Mutations in a minibinder designed against a bacterial AAA family ATPase

Target, a bacterial AAA family ATPase: MKQSTALGILKSGRNVFLTGSAGTGKTFLINQYTSYLKERKIKPAIVAPTGIAASHIGGVTIHSFFSIGIREYIDEYYLDKLMQMKSVHERLSKLKVLIIDEVSMVSPGVFESMDKILRAIKFTDKPFGGVQIILSGDFFQLPPVSKE

Starting binder: EEEKEEKKEEVGGSFEIPVLDLEGLNLSELDEEEIKELEKKAEKAAEFIRRLFSAIAKYYGLEVEVKSEIVELADGDPAIGIKVKFFKDISKKQ

All structures and effects described here came from a structure prediction model rather than measurement, and real binding may differ.

Mutant 1. E23I/A55F/Y60N greatly reduced predicted binding relative to the starting design. Binder loop residue E23 had hydrogen-bonded to target S21, while helix residues A55 and Y60 lay against target P108 and R119. Isoleucine cannot form that side-chain bond, and phenylalanine needs far more room than alanine, but the mutant could not be placed reliably and no single cause was identified.

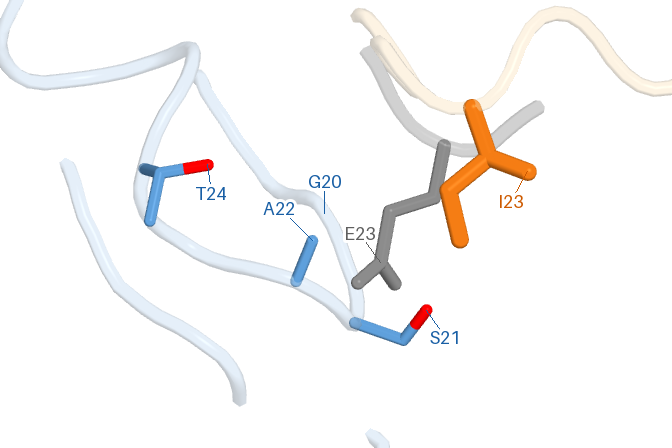
E23I near target G20, S21 and T24, with the old side chain gray, the new one orange and target residues blue. The close-ups each come from a single predicted structure, whose polar contacts are dashed; the text counts only contacts that most of the models share.

Mutant 2. L22M/F53V/Y59I was dropped, with far worse predicted binding. Binder L22 had rested on target L18, K26 and L29, F53 had packed against target F111 and F128, and Y59 had hydrogen-bonded to target E76. The mutations removed aromatic rings and the tyrosine hydroxyl, and no dependable binding mode emerged.

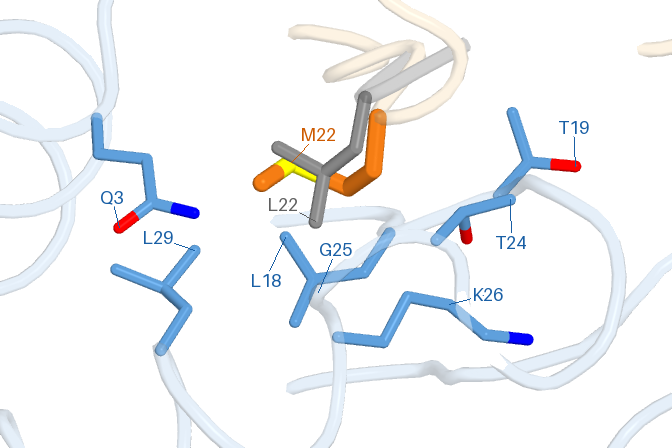
L22M among target L18, T19, K26 and L29.

Mutant 3. In silico, L20D/Y59L/A79R lowered affinity sharply. Binder strand residue L20 had occupied a hydrophobic site formed by target M1, A6, I9, V16 and L18, a setting ill-suited to a charged aspartate. Y59L again removed the hydroxyl, whereas A79 had only grazed target M1. The complex was too uncertain to separate these effects.

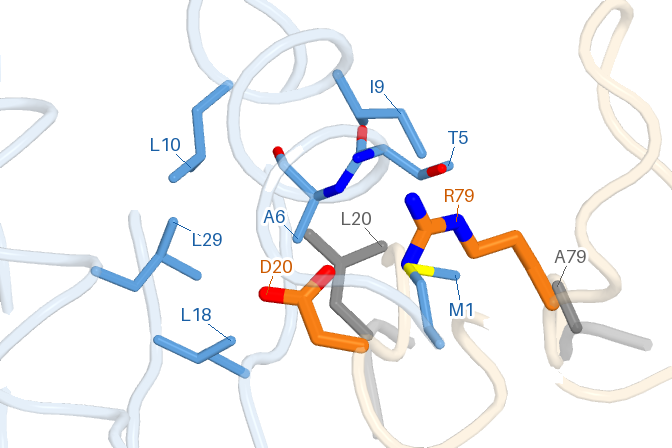
L20D and A79R, laid onto the earlier design's pose, near target M1, A6, I9 and L18.

Mutant 4. Predicted affinity following E16D/D21S/E23K turned out far lower. Binder E16 had formed a salt bridge with target R14, D21 had a backbone hydrogen bond to target M1, and E23 had bonded to target S21. Shortening one acid, removing another and reversing the charge of the third may have disturbed these polar contacts, although no reliable complex was available to check.

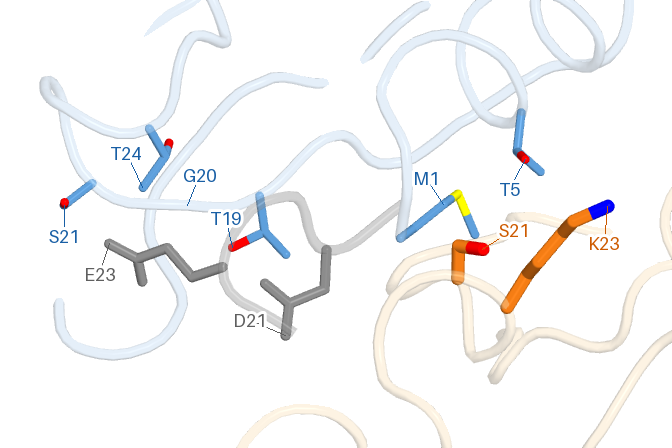
E23K and D21S, laid onto the earlier design's pose, near target M1, T19, S21 and T24.

Mutant 5. Swapping in R51Y gave a stronger predicted binder, which became the current lead. The arginine, on the binder helix, had only brushed target P108, V145 and S146, whereas tyrosine packed against P108 and V145. A flat ring probably suited these nonpolar side chains better than a flexible, charged one.

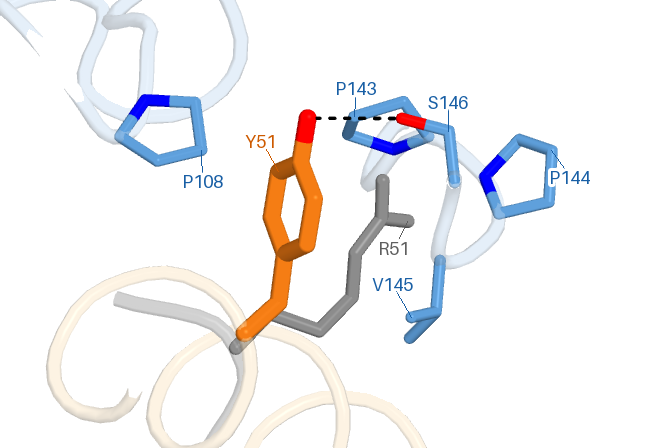
R51Y beside target P108, V145 and S146.

Mutant 6. L52Q greatly reduced predicted binding relative to the current lead. The helix leucine had packed against target V106 and F111. Glutamine touched target P108 and F111 and hydrogen-bonded to the backbone of V106, but that bond presumably did not repay the cost of placing a polar amide in a hydrophobic patch.

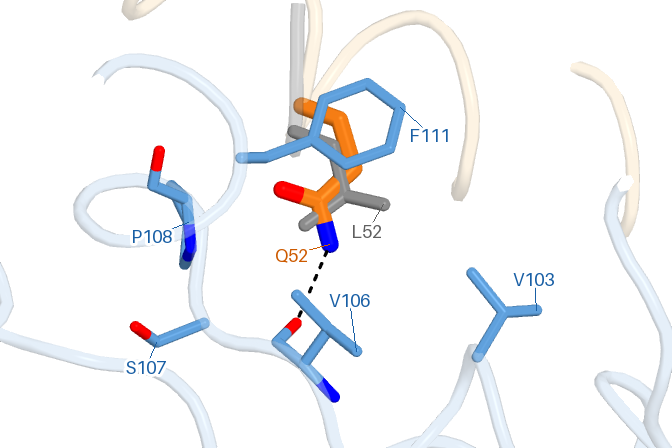
L52Q beside target V106, P108 and F111.

Mutant 7. Y60L brought neither gain nor loss in predicted binding and was not kept. The tyrosine had lain against target R119, which leucine scarcely reached. Elsewhere, binder P18 and L73 picked up contacts with target R14 and M1, respectively. The ring at position 60 appeared dispensable.

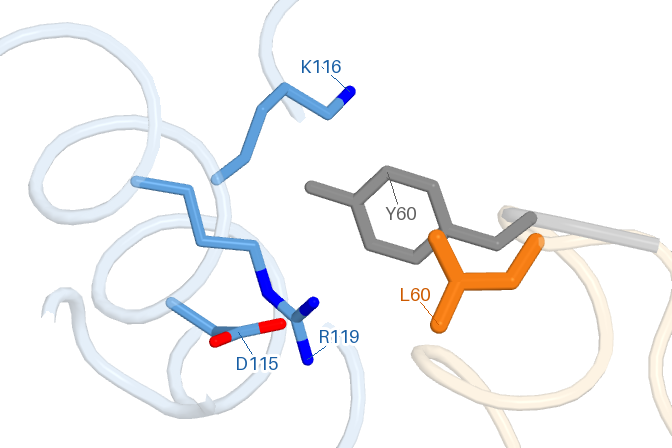
Y60L near target D115, K116 and R119.

Mutant 8. In silico, L22M/E47R/E72Q left affinity about the same and was not adopted. Methionine kept the backbone bond to target T19 and the packing on K26 and L29, but lost target L18 and T24. Binder positions 47 and 72 made no persistent target contact before or after. This tolerance of methionine suggested that F53V, Y59I or both lay behind the loss in mutant 2.

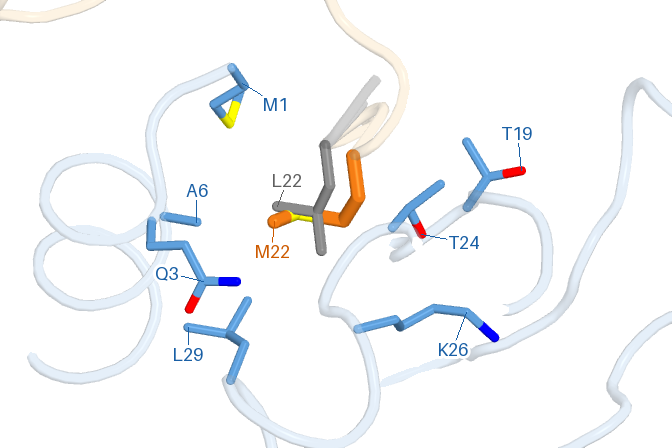
L22M near target T19, T24, K26 and L29.

Mutant 9. Predicted affinity following L22K/L52I turned out far lower. Unlike leucine or methionine, lysine at position 22 held no stable contact, perhaps because its charge was unwelcome beside target K26 and L29. Isoleucine at 52 kept target F111 but traded V106 for P108. The binder shifted, and its E23 lost the hydrogen bond to target S21. Either mutation could have contributed.

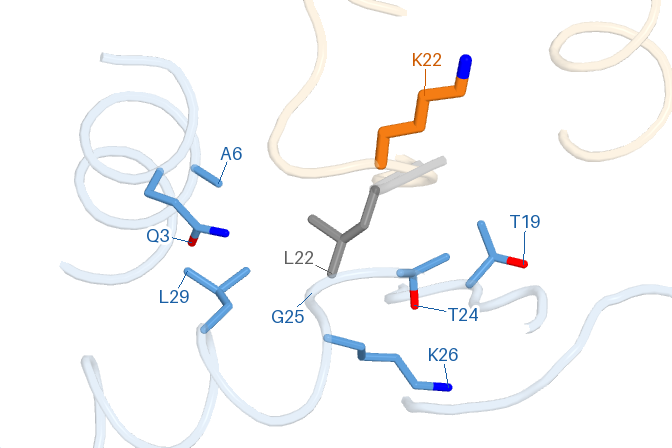
L22K near target T19, K26 and L29.

Mutant 10. Swapping in F15H/L20N/Y59R gave a much weaker predicted binder. Binder strand residue F15 had packed against target N15 and P127, L20 had filled its hydrophobic site, and Y59 had bonded to target E76. All the replacements were more polar and plausibly weakened packing, but the model found no convincing arrangement in which to tell them apart.

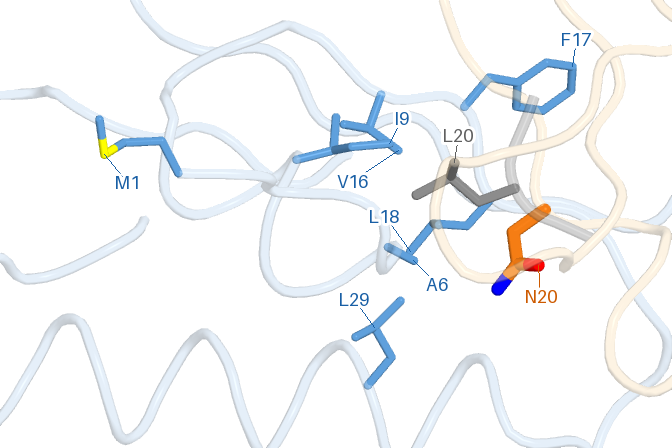
L20N among target M1, A6, I9, V16 and L18.

Mutant 11. E23L did essentially nothing to predicted binding, so the current lead stood. Leucine gave up the hydrogen bond to target S21 and only skimmed target T24. Binder L22 lost target L18, while binder F15, E16 and I17 gained contacts with target F128, N15 and L135, respectively. The glutamate's bond thus seemed inessential, or its loss was offset along the strand.

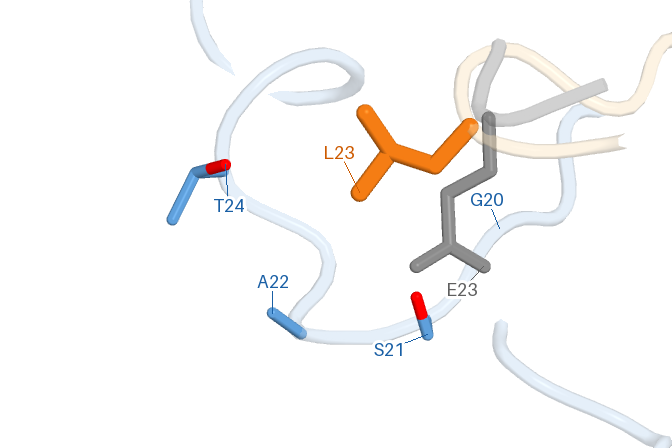
E23L near target G20, S21 and T24.

Mutant 12. Y60W was set aside, with no clear gain or loss in predicted binding. Tryptophan kept the packing on target R119, reached K116 and hydrogen-bonded to D115. The new contacts did not explain the flat result, but together with Y60L it suggested that this helix position contributed little.

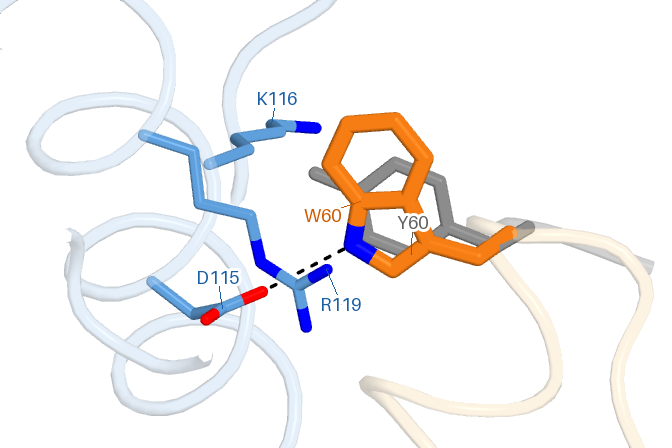
Y60W beside target D115, K116 and R119.

Mutant 13. In silico, I17K/Y60W lowered affinity sharply. No trustworthy complex was obtained, and because Y60W alone had been neutral, the loss pointed to I17K. The binder's strand isoleucine had packed against target N15, V16 and F17, a largely nonpolar surface where a lysine charge was probably costly to bury.

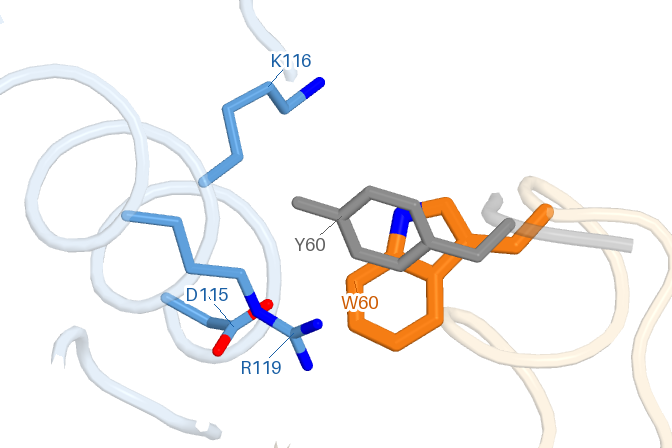
Y60W, laid onto the earlier design's pose, beside target D115, K116 and R119.

Mutant 14. Predicted affinity following K41G/A55L/E72D turned out far lower. Binder helix residues K41 and A55 had packed against target F140 and against P108 and E112, respectively, while E72 had no lasting contact. Glycine may have removed packing and loosened the helix, and leucine may have crowded a close approach. The mutant's position on the target was too uncertain to decide.

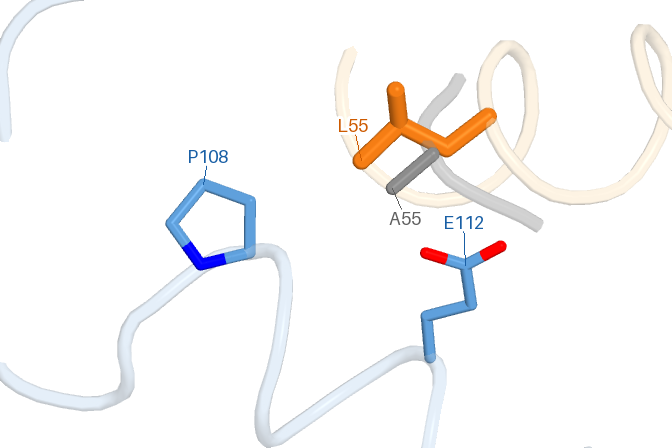
A55L beside target P108 and E112.

Mutant 15. Swapping in G13H/D77S gave a much stronger predicted binder, which became the current lead. Neither original residue had held a steady contact. The loop histidine now packed against target D125, K126 and P127, and the strand serine against target M1. Binder F15, E16 and I17 gained the same contacts as in the neutral mutant 11, so the newly engaged positions were the likelier source of the gain, though their shares were unresolved.

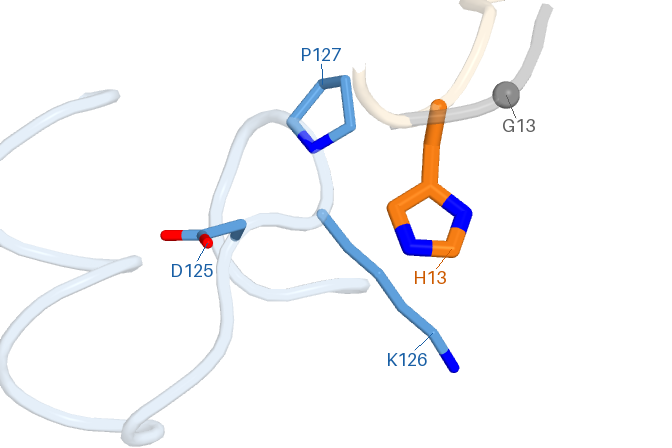
G13H beside target D125, K126 and P127.

Mutant 16. L20V/I56M reduced predicted binding relative to the current lead. Valine kept the leucine's partners and its backbone bonds to target F17 and T19, though it may have filled the site less fully. Methionine on the binder helix kept target D115 but exchanged F111 and E112 for F128. Binder E16 also lost its backbone bond to target N15. Neither mutation was tested alone.

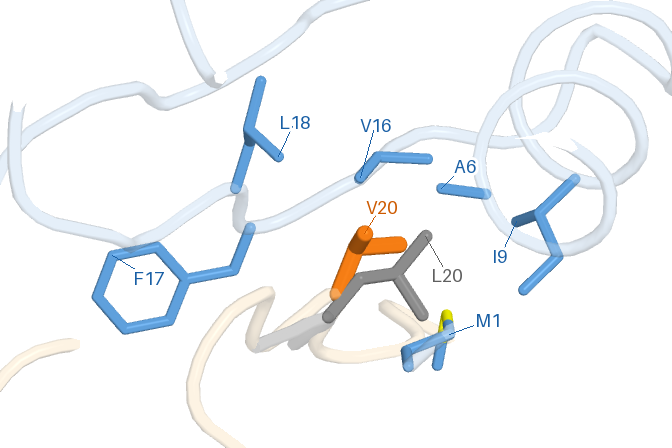
L20V among target M1, A6, I9, V16 and L18.

Mutant 17. S14P/P18T/A45F was kept, with better predicted binding. Threonine on the binder strand lost the proline's packing on target R14 but added a backbone hydrogen bond to N15 alongside that to F17, consistent with restoring the backbone NH that proline lacks. Helix residue A45 had touched only target F139, whereas phenylalanine also reached F17, T19 and L142. Position 14 remained at the fringe of target P127. Better strand pairing and fuller packing were both plausible causes.

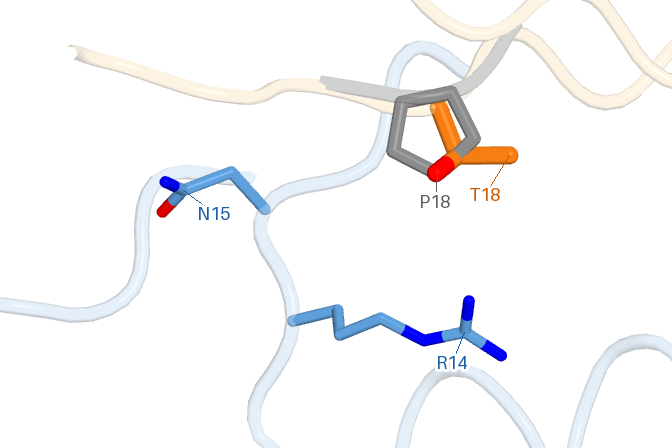
P18T beside target R14 and N15.

Mutant 17 was the best design overall. It carried G13H/S14P/P18T/A45F/R51Y/D77S, had a confidently modelled interface and was predicted to bind far better than the starting design.

Final binder: EEEKEEKKEEVGHPFEITVLDLEGLNLSELDEEEIKELEKKAEKFAEFIRYLFSAIAKYYGLEVEVKSEIVELADGSPAIGIKVKFFKDISKKQ

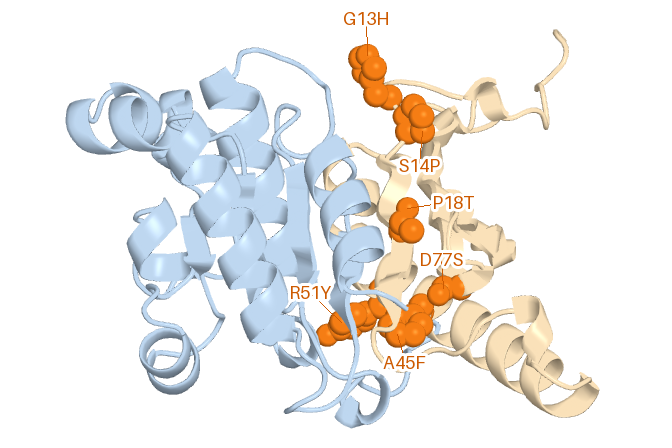
The final complex, with the target pale blue, the binder pale orange and side chains that differ from the start as orange spheres.

The predictions favored a binder strand paired through its backbone with target N15, F17 and T19, with hydrophobic side chains at binder positions 15, 17, 20 and 22 and threonine at 18. On the binder helix, they favored nonpolar F45, F48, L52, F53 and I56 over the surface around target F17, V106, F111, F128 and F139, and tyrosine at 51 against target P108. At the margins, histidine at 13, facing target D125 and K126, and serine at 77, facing target M1, were favored as a pair. Binder positions 23 and 60 tolerated the single mutations tried, without benefit.

The clearest changes to avoid were glutamine at binder position 52 and lysine at 17. Polar or charged residues at 20, lysine at 22, bulk at 55 and replacement of Y59, the partner of target E76, were also disfavored, but only in combination with other mutations, so their individual costs remained uncertain.